# Reading a nanobody interface with a flavin reductase-like protein

The starting design is a 119-residue nanobody (VHH) modeled against a flavin reductase-like domain-containing protein from Candidatus Nucleicultrix amoebiphila.

Target: MQRSFSSSDFRATMSKFTTGILIVATANRQGHPIGVTINAFTSVSLDPPLVLFCLKTSSSSFKAFKENSVYSFNLLSSDQAVIAQSFSKYETKDWKNIDYDMESHGPPILKGCLANLICERDNLYHGGDHGIFLCKVVSLKKNDQLEPLIFFDRQYKSF

Starting binder: QVQLQESGGGLVQAGGSLRLSCAASGSEFSPDEMGWYRQAPGKLRELVAAININGSTIYADSVKGRFTISRDNAKNTVYLQMNSLKAEDTAVYYCNAMLGDGSELDYYWGQGTQVTVSS

Predicted complex (target, then binder):
């Protein structure tokens, strides 16, 4: 039982674990793009190729990710900090100045990224106040000429 | 629900100074990072300066040495001291706050305040 720390202490401590930053995206029932800026992402398995991400169950986007099972993971480059900040809690307004490709009812695929993955949800687990989305990777690409957008110590960084 | 309110914008002659402030209202809001972005007509919004809850700062190269960001965590208020203003600094300045909640990086924006630098 851990009663000696707050949620703020937890977030501060976890911010020492350096991460990339990505946009996880899908389409809603109307075919509109839905995206969220996250850093709770990791590889899980090579065979089958699995990744996971976590999303707060109270997030306004949670319903879209639960209803649609096809996602893109758009790992951001150091040049895309402004794009990371474009994904507020206000849905479709954030997409008008974002360069992406999207097939009908497919997930949007952002341009200029360090990497893109397209995935199908394999399973959804409970993780306290979050859902854990286990996903099978069906396609991927990377750009070796770009540098990553980094999150460390509660702040965006670049190298 | 968090709301950000900018103040301190206006018209100033080149070489002059302005001080922007932005207060976050709402219960128990403790953003990891607060900052200032600006957008000139026909241009994309760009970072000006940011400061995290521990006081670490980042500045755009175009404002280094002229602008100073500071933060009062008790008031959830961020300030931008803008000295040696140039015509190129003319833009709408937006306050921003970022809160990481364990998985998402949530962004909050103010409505903006106009800064106009005349020659």
């Amino acid at each position: 039982m851990q009663r000696s720390f707050s949620s703020s202490d937890f977030r501060a401590t976890m911010s020492k674990f350096t991460t990339g930053i990505l946009i996880v995206a899908t389409a809603n029932r109307q075919g509109h793009p839905i995206g969220v800026t996250i850093n709770a992402f990791t590889s899980v398995s090579l065979d089958p190729p699995l990744v996971l991400f976590c999303l707060k169950t109270s997030s306004s986007s949670f319903k879209a990710f639960k209803e649609n099972s096809v996602y893109s993971f758009n790992l951001l480059s150091s040049d895309q900090a402004v794009i990371a900040q474009s994904f507020s809690k206000y849905e479709t307004k954030d997409w008008k100045n974002i360069d992406y490709d999207m097939e009908s009812h497919g997930p949007p695929i952002l341009k200029g990224c360090l990497a893109n993955l397209i995935c199908e949800r394999d399973n959804l687990y409970h993780g306290g106040d979050h859902g854990i989305f286990l996903c099978k990777v069906v396609s991927l690409k990377k750009n070796d000429q770009l540098e990553p957008l980094i999150f460390f110590d509660r702040q965006y960084k670049s190298f | 629900q968090v709301q950000l309110q900018e103040s301190g914008g206006g018209l100033v002659q080149a070489g002059g100074s302005l001080r922007l402030s932005c207060a976050a209202s709402g219960s128990e809001f403790s953003p990891d990072e607060m900052g200032w972005y600006r957008q000139a007509p026909g241009k994309l919004r760009e970072l000006v300066a940011a400061i995290n809850i521990n006081g670490s700062t980042i500045y755009a190269d175009s404002v280094k040495g002229r602008f100073t960001i500071s933060r009062d965590n008790a008031k959830n208020t961020v300030y931008l001291q803008m000295n040696s203003l140039k015509a190129e600094d003319t833009a709408v300045y937006y306050c921003n706050a970022m809160l990481g909640d364990g998985s998402e990086l949530d962004y909050y924006w103010g409505q903006g305040t106009q800064v106009t630098v005349s020659s």

Numbering is sequential along each chain, with no antibody scheme applied. Every structure here, and every gain, loss or tie, is a computational estimate rather than a measurement.

The binder's CDR3 lies along the target's T37–N39 segment, pairing backbone to backbone through S103 and L105. On the CDR1 side, binder D32 forms salt bridges with target R11 and R154, while CDR2 gathers around target D153–Q155. Framework residues Y37 and W109 reach the target's helical Q85.

Each variant is built on, and compared with, the best design so far, which I call the parent sequence.

## 1. Y107Q

Here's my read on Y107Q: probably a loss in predicted affinity. In the parent sequence, this CDR3 tyrosine rests against target T37, A84, Q85 and Y156 and hydrogen-bonds to Y156. With glutamine, the binder has no reliable modeled placement. My inference is that a flexible, polar amide is a poor substitute for nonpolar surface here.

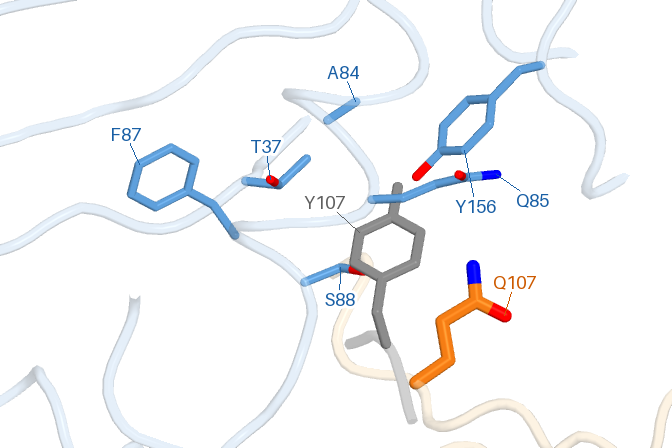
Y107Q near target T37, A84, Q85 and Y156, with the old side chain gray, the new one orange and target residues blue. The close-ups each come from a single predicted structure, whose polar contacts are dashed; the text counts only contacts that most of the models share.

## 2. D101Q

As long as D101Q is included, the binder is expected to underperform the parent sequence. The CDR3 aspartate forms a salt bridge with target K56, which neutral glutamine cannot reproduce. Losing the charge may matter, as may the longer side chain, but the variant's pose is too uncertain to tell.

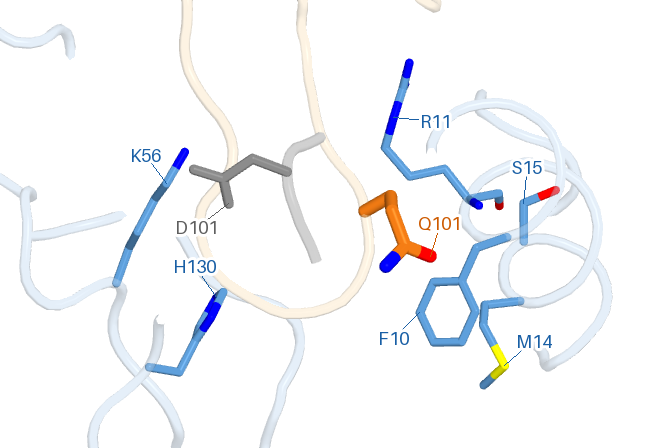
D101Q laid onto the earlier design's pose, with target R11, M14, K56 and H130.

## 3. D32G/E33T

For predicted binding to the target, D32G/E33T is detrimental. In CDR1, D32 pairs with target R11 and R154, and E33 hydrogen-bonds to Q155. The variant removes both acids beside an arginine-bearing surface and yields no trustworthy pose. Lost charge complementarity is plausible, though I can't divide the blame between the replacements.

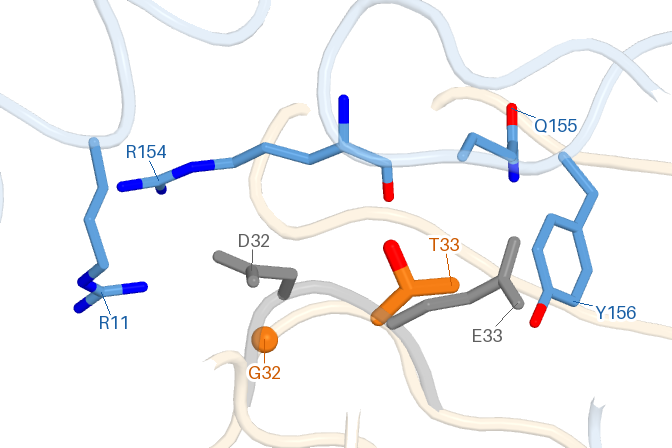
D32G/E33T laid onto the earlier design's pose, with target R11, R154, Q155 and Y156.

## 4. I58T

Here I58T is examined, and computed binding is essentially unaffected. The CDR2 isoleucine leans on target Q155, whereas the smaller threonine only grazes it. Binder E33 and S56 also lose their hydrogen bonds to Q155. The tie suggests some slack around this target residue, and the parent sequence stays.

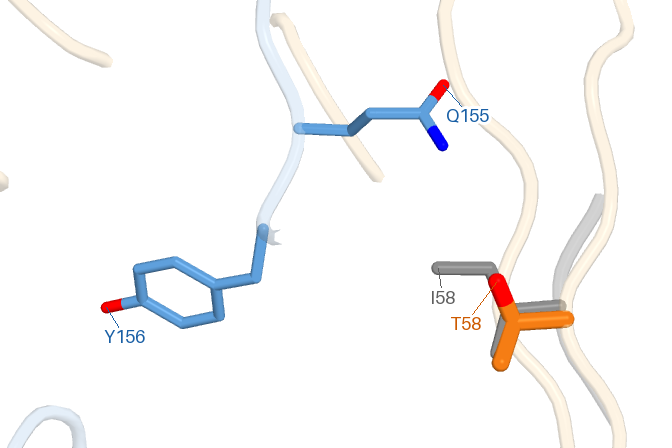
I58T beside target Q155 and Y156.

## 5. S30N/G100N

When S30N/G100N is modeled, the complex is stabilized. In CDR1, residue 30 goes from brushing target R11 to brushing S8 and R11. In CDR3, a glycine that hardly reaches R11 becomes an asparagine that hydrogen-bonds to target N39 and sits against F151.

Elsewhere, binder L105 adds packing with I38 and N39, and Y107 gains a backbone hydrogen bond with K89, while D101 loses its salt bridge to K56. Better seating of CDR3 could explain the gain, but neither replacement is tested alone. Both are carried forward.

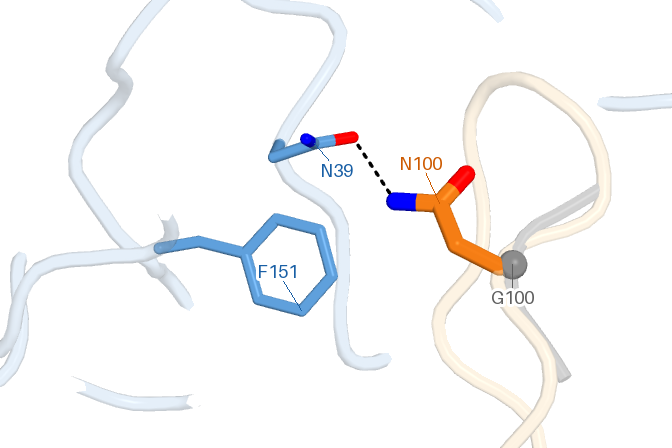
G100N with target N39 and F151.

## 6. S103N

My read on S103N is a probable drop in predicted affinity. This CDR3 serine pairs with the backbone of target N39, touches C54 and hydrogen-bonds to H130. Asparagine keeps all that and adds packing against A40 and H130.

Its binder neighbors shift, however. E104 trades its hydrogen bond to target S59 for bonds to H130 and the K56 backbone, D101 regains its salt bridge, and Y107 loses its backbone bond with K89. The extra contacts don't explain the loss, but I suspect the larger side chain displaces the loop.

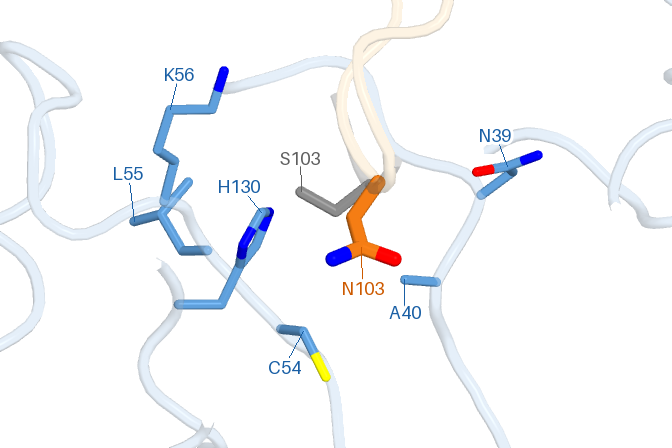
S103N among target N39, A40, C54 and H130.

## 7. S103E

With S103E included, the binder is predicted to fall far behind the parent sequence. Serine's contacts with target N39, C54 and H130 give way to a complex with no dependable arrangement. Glutamate is longer and charged, and probably fits poorly where a small hydroxyl sits close to the target.

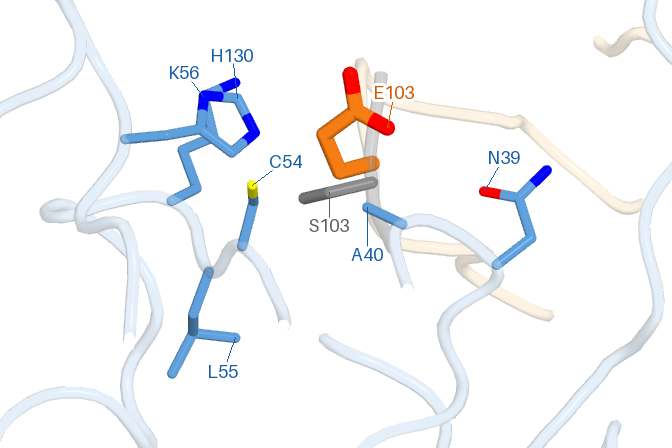
S103E with target N39, C54, K56 and H130.

## 8. L99F

For modeled binding, L99F is neutral. The CDR3 leucine only skims target R11, while phenylalanine packs against it. Aromatic rings often sit well on arginine, but this added contact brings no evident benefit, so leucine stays.

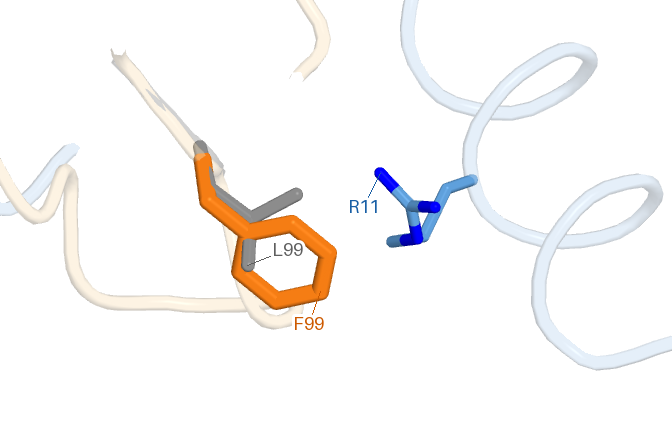
L99F beside target R11.

## 9. N54H/S103K

Next comes N54H/S103K, which greatly diminishes predicted binding. N54 in CDR2 has only marginal contact with target D153, whereas S103 is closely engaged with N39, C54 and H130. The variant has no credible pose. Given the earlier replacements at 103, I suspect the lysine, though this pair cannot establish that.

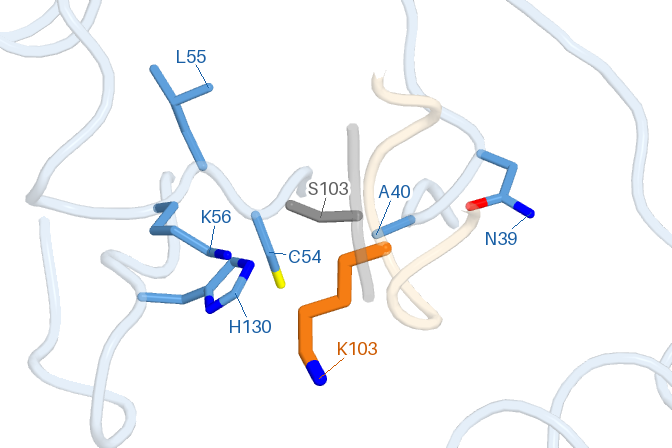
S103K with target N39, C54, K56 and H130.

## 10. I53L/E104Y

When I53L/E104Y is modeled, the complex is strongly destabilized. I53 in CDR2 rests on target R154, while E104 in CDR3 lies against V36 and L55 and hydrogen-bonds to S59. No convincing placement emerges for the variant. Swapping an acid for a bulky ring is the more drastic chemistry, but leucine's different branching could also contribute.

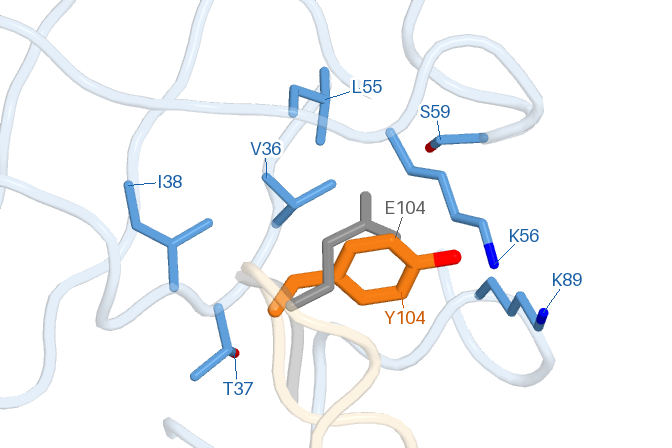
E104Y with target V36, L55, K56 and S59.

## 11. I51Q

My read on I51Q is probably no real difference in computed affinity. Both side chains at this CDR2 position make only glancing contact with target Q155. Binder N54 picks up a hydrogen bond to D153 without an apparent payoff, and the replacement is not kept.

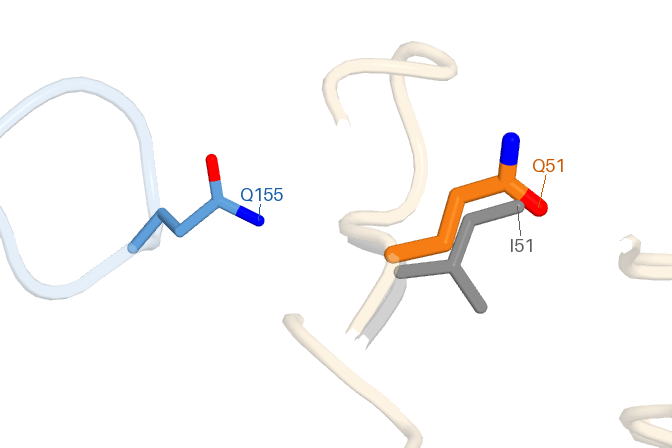
I51Q near target Q155.

## 12. N30R

With N30R included, the binder is expected to track the parent sequence closely. Asparagine just brushes target S8 and R11, and arginine makes no consistent target contact. This CDR1 position seems peripheral enough to tolerate a long, positive side chain. Asparagine remains.

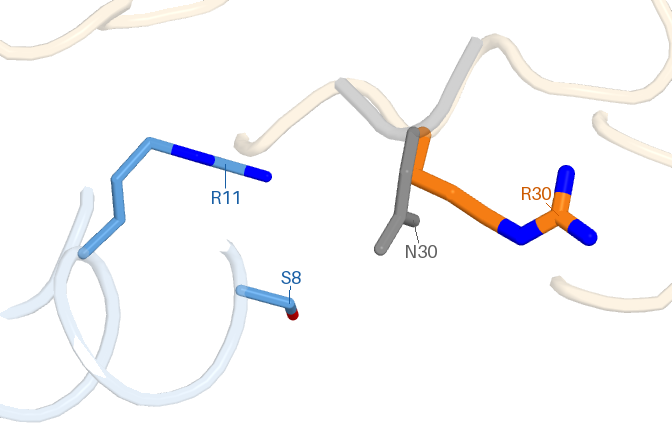
N30R near target S8 and R11.

## 13. N100V

For predicted binding, N100V is neutral. Valine keeps the packing on target F151 but cannot make asparagine's hydrogen bond to N39. Meanwhile, binder D101 settles against K56 and recovers its salt bridge. These changes may offset each other, or the N39 bond may be worth little. The parent sequence keeps asparagine.

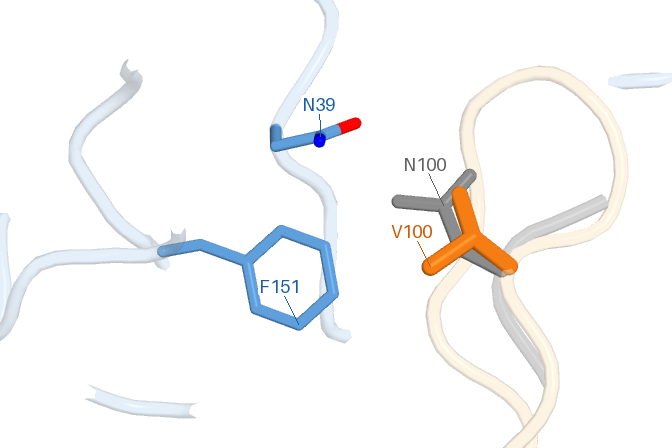
N100V with target N39 and F151.

## 14. S103K

Here S103K is examined alone, and computed binding is sharply diminished. In place of serine's close fit with target N39, C54 and H130, there is no reliable pose. Lysine is therefore enough to cause a large loss without N54H. Since neutral, negative and positive replacements all lose here, size is the likeliest shared problem, perhaps aggravated by charge.

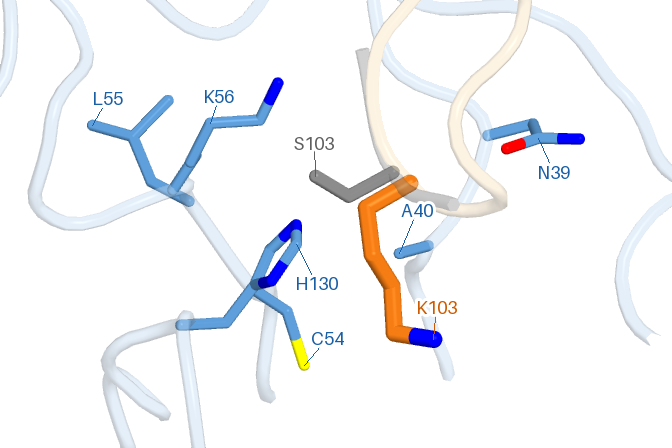
S103K alone, among target N39, A40, C54 and H130.

## 15. Y107I

When Y107I is modeled, the complex becomes more stable. Isoleucine retains the packing on target Q85 and the backbone-mediated hydrogen bonds to S88 and K89. It gives up tyrosine's contacts with T37, A84 and Y156, including the hydrogen bond to Y156.

Around it, binder N96 gains a hydrogen bond to Q85, W109 bonds to the Q85 backbone, and M98 packs on Y156, although L105 loses F151. A compact hydrophobe may let these neighbors settle closer. Taken with Y107Q, this suggests that nonpolar character matters more than the ring or its hydroxyl. Y107I joins the parent sequence.

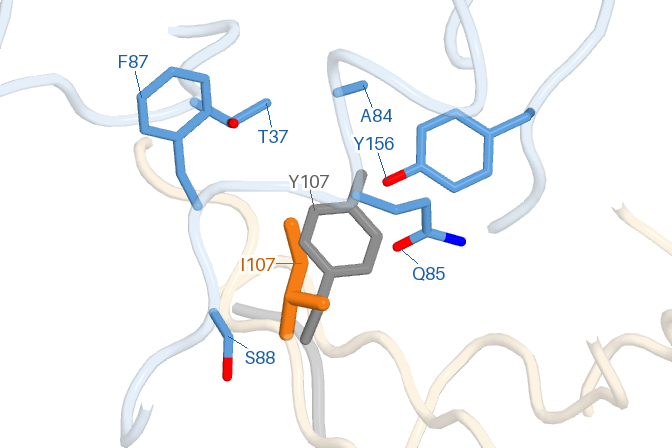
Y107I with target T37, A84, Q85, S88 and Y156.

## 16. G102L

Here's my read on G102L: probably a gain in predicted affinity. The CDR3 glycine scarcely reaches target R11 and A40. Leucine extends onto F10 and M14, nonpolar residues on a target helix. Covering this previously unused hydrophobic patch is a natural explanation, and the replacement is carried forward.

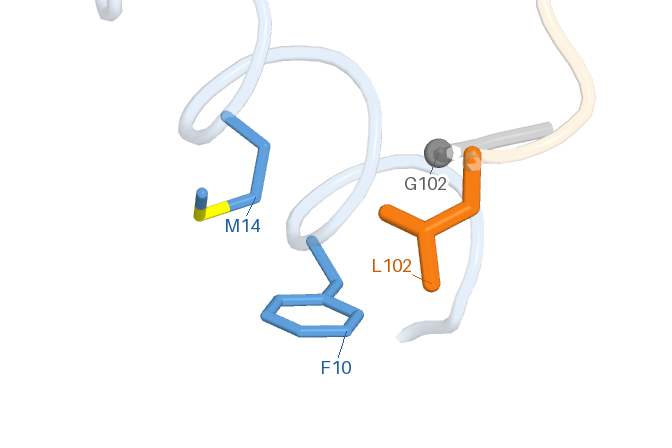
G102L against target F10 and M14.

## 17. I53P

As long as I53P is included, the binder is predicted to outbind the parent sequence. Proline packs on target R154 just as isoleucine does, and the new contacts appear in neighboring CDR1. Binder N30 hydrogen-bonds to S8 and, through its backbone, to R11, while E33 pairs backbone to backbone with R154. Proline's restricted geometry may shape CDR2 so that CDR1 seats better. This replacement is also kept.

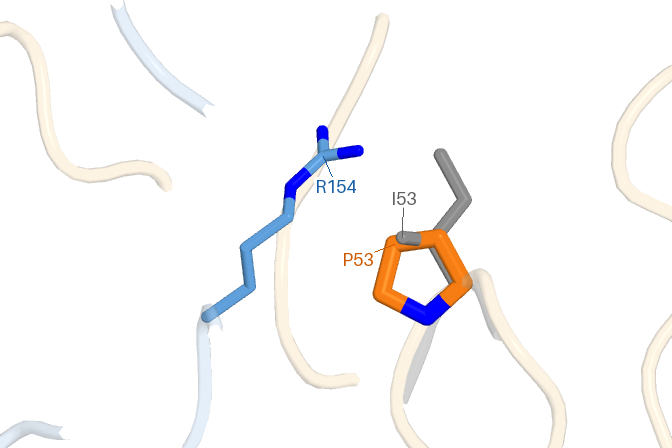
I53P against target R154.

## 18. D32S

For computed binding, D32S is severely detrimental. Aspartate bridges target R11 and R154 and also packs on R154. Serine is shorter and uncharged, and the variant loses any dependable pose. With E33 untouched this time, the result points to D32 as an electrostatic anchor.

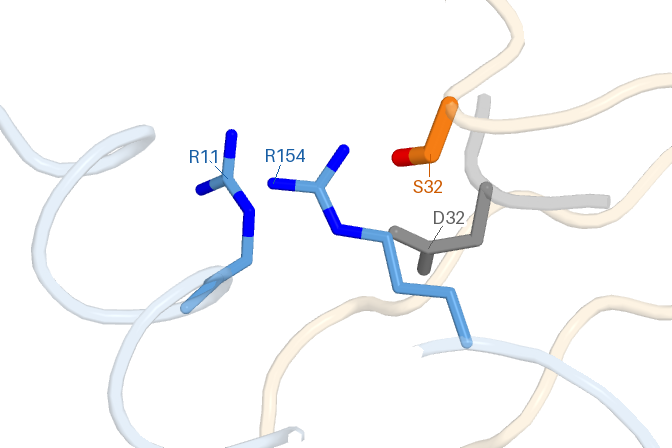
D32S with target R11 and R154.

## The resulting design

The best design carries S30N/I53P/G100N/G102L/Y107I. It is predicted to bind far better than the start, with a confidently modeled interface.

Final binder: QVQLQESGGGLVQAGGSLRLSCAASGSEFNPDEMGWYRQAPGKLRELVAAINPNGSTIYADSVKGRFTISRDNAKNTVYLQMNSLKAEDTAVYYCNAMLNDLSELDIYWGQGTQVTVSS

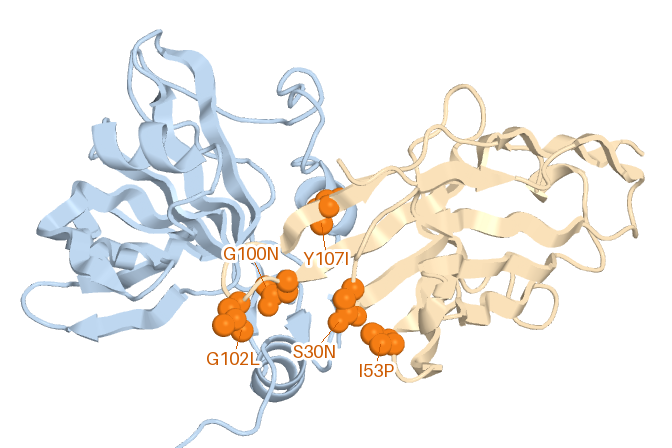
The whole final complex, with the target pale blue, the binder pale orange and side chains that differ from the start as orange spheres.

## What this target wants

The predictions favor an acid at binder position 32, between target R11 and R154, and a small serine at 103, beside N39, C54 and H130. CDR3 runs along target T37–N39, with L105, which is never varied, supplying backbone pairing and hydrophobic packing.

They also favor nonpolar side chains in specific places: leucine at binder 102 for target F10 and M14, isoleucine at 107 beside Q85 and F87, and proline at 53 against R154. Binder position 100 accepts asparagine or valine against F151, while 30, 51, 58 and 99 tolerate the alternatives tried without improving.

The changes to avoid are removing the acid at 32, enlarging or charging 103, and putting glutamine at 101 or 107. Keeping E33 and E104 is prudent, though each is replaced only as part of a pair. Extra contacts alone do not ensure better predicted binding, so check how each replacement affects the seating of the surrounding loops.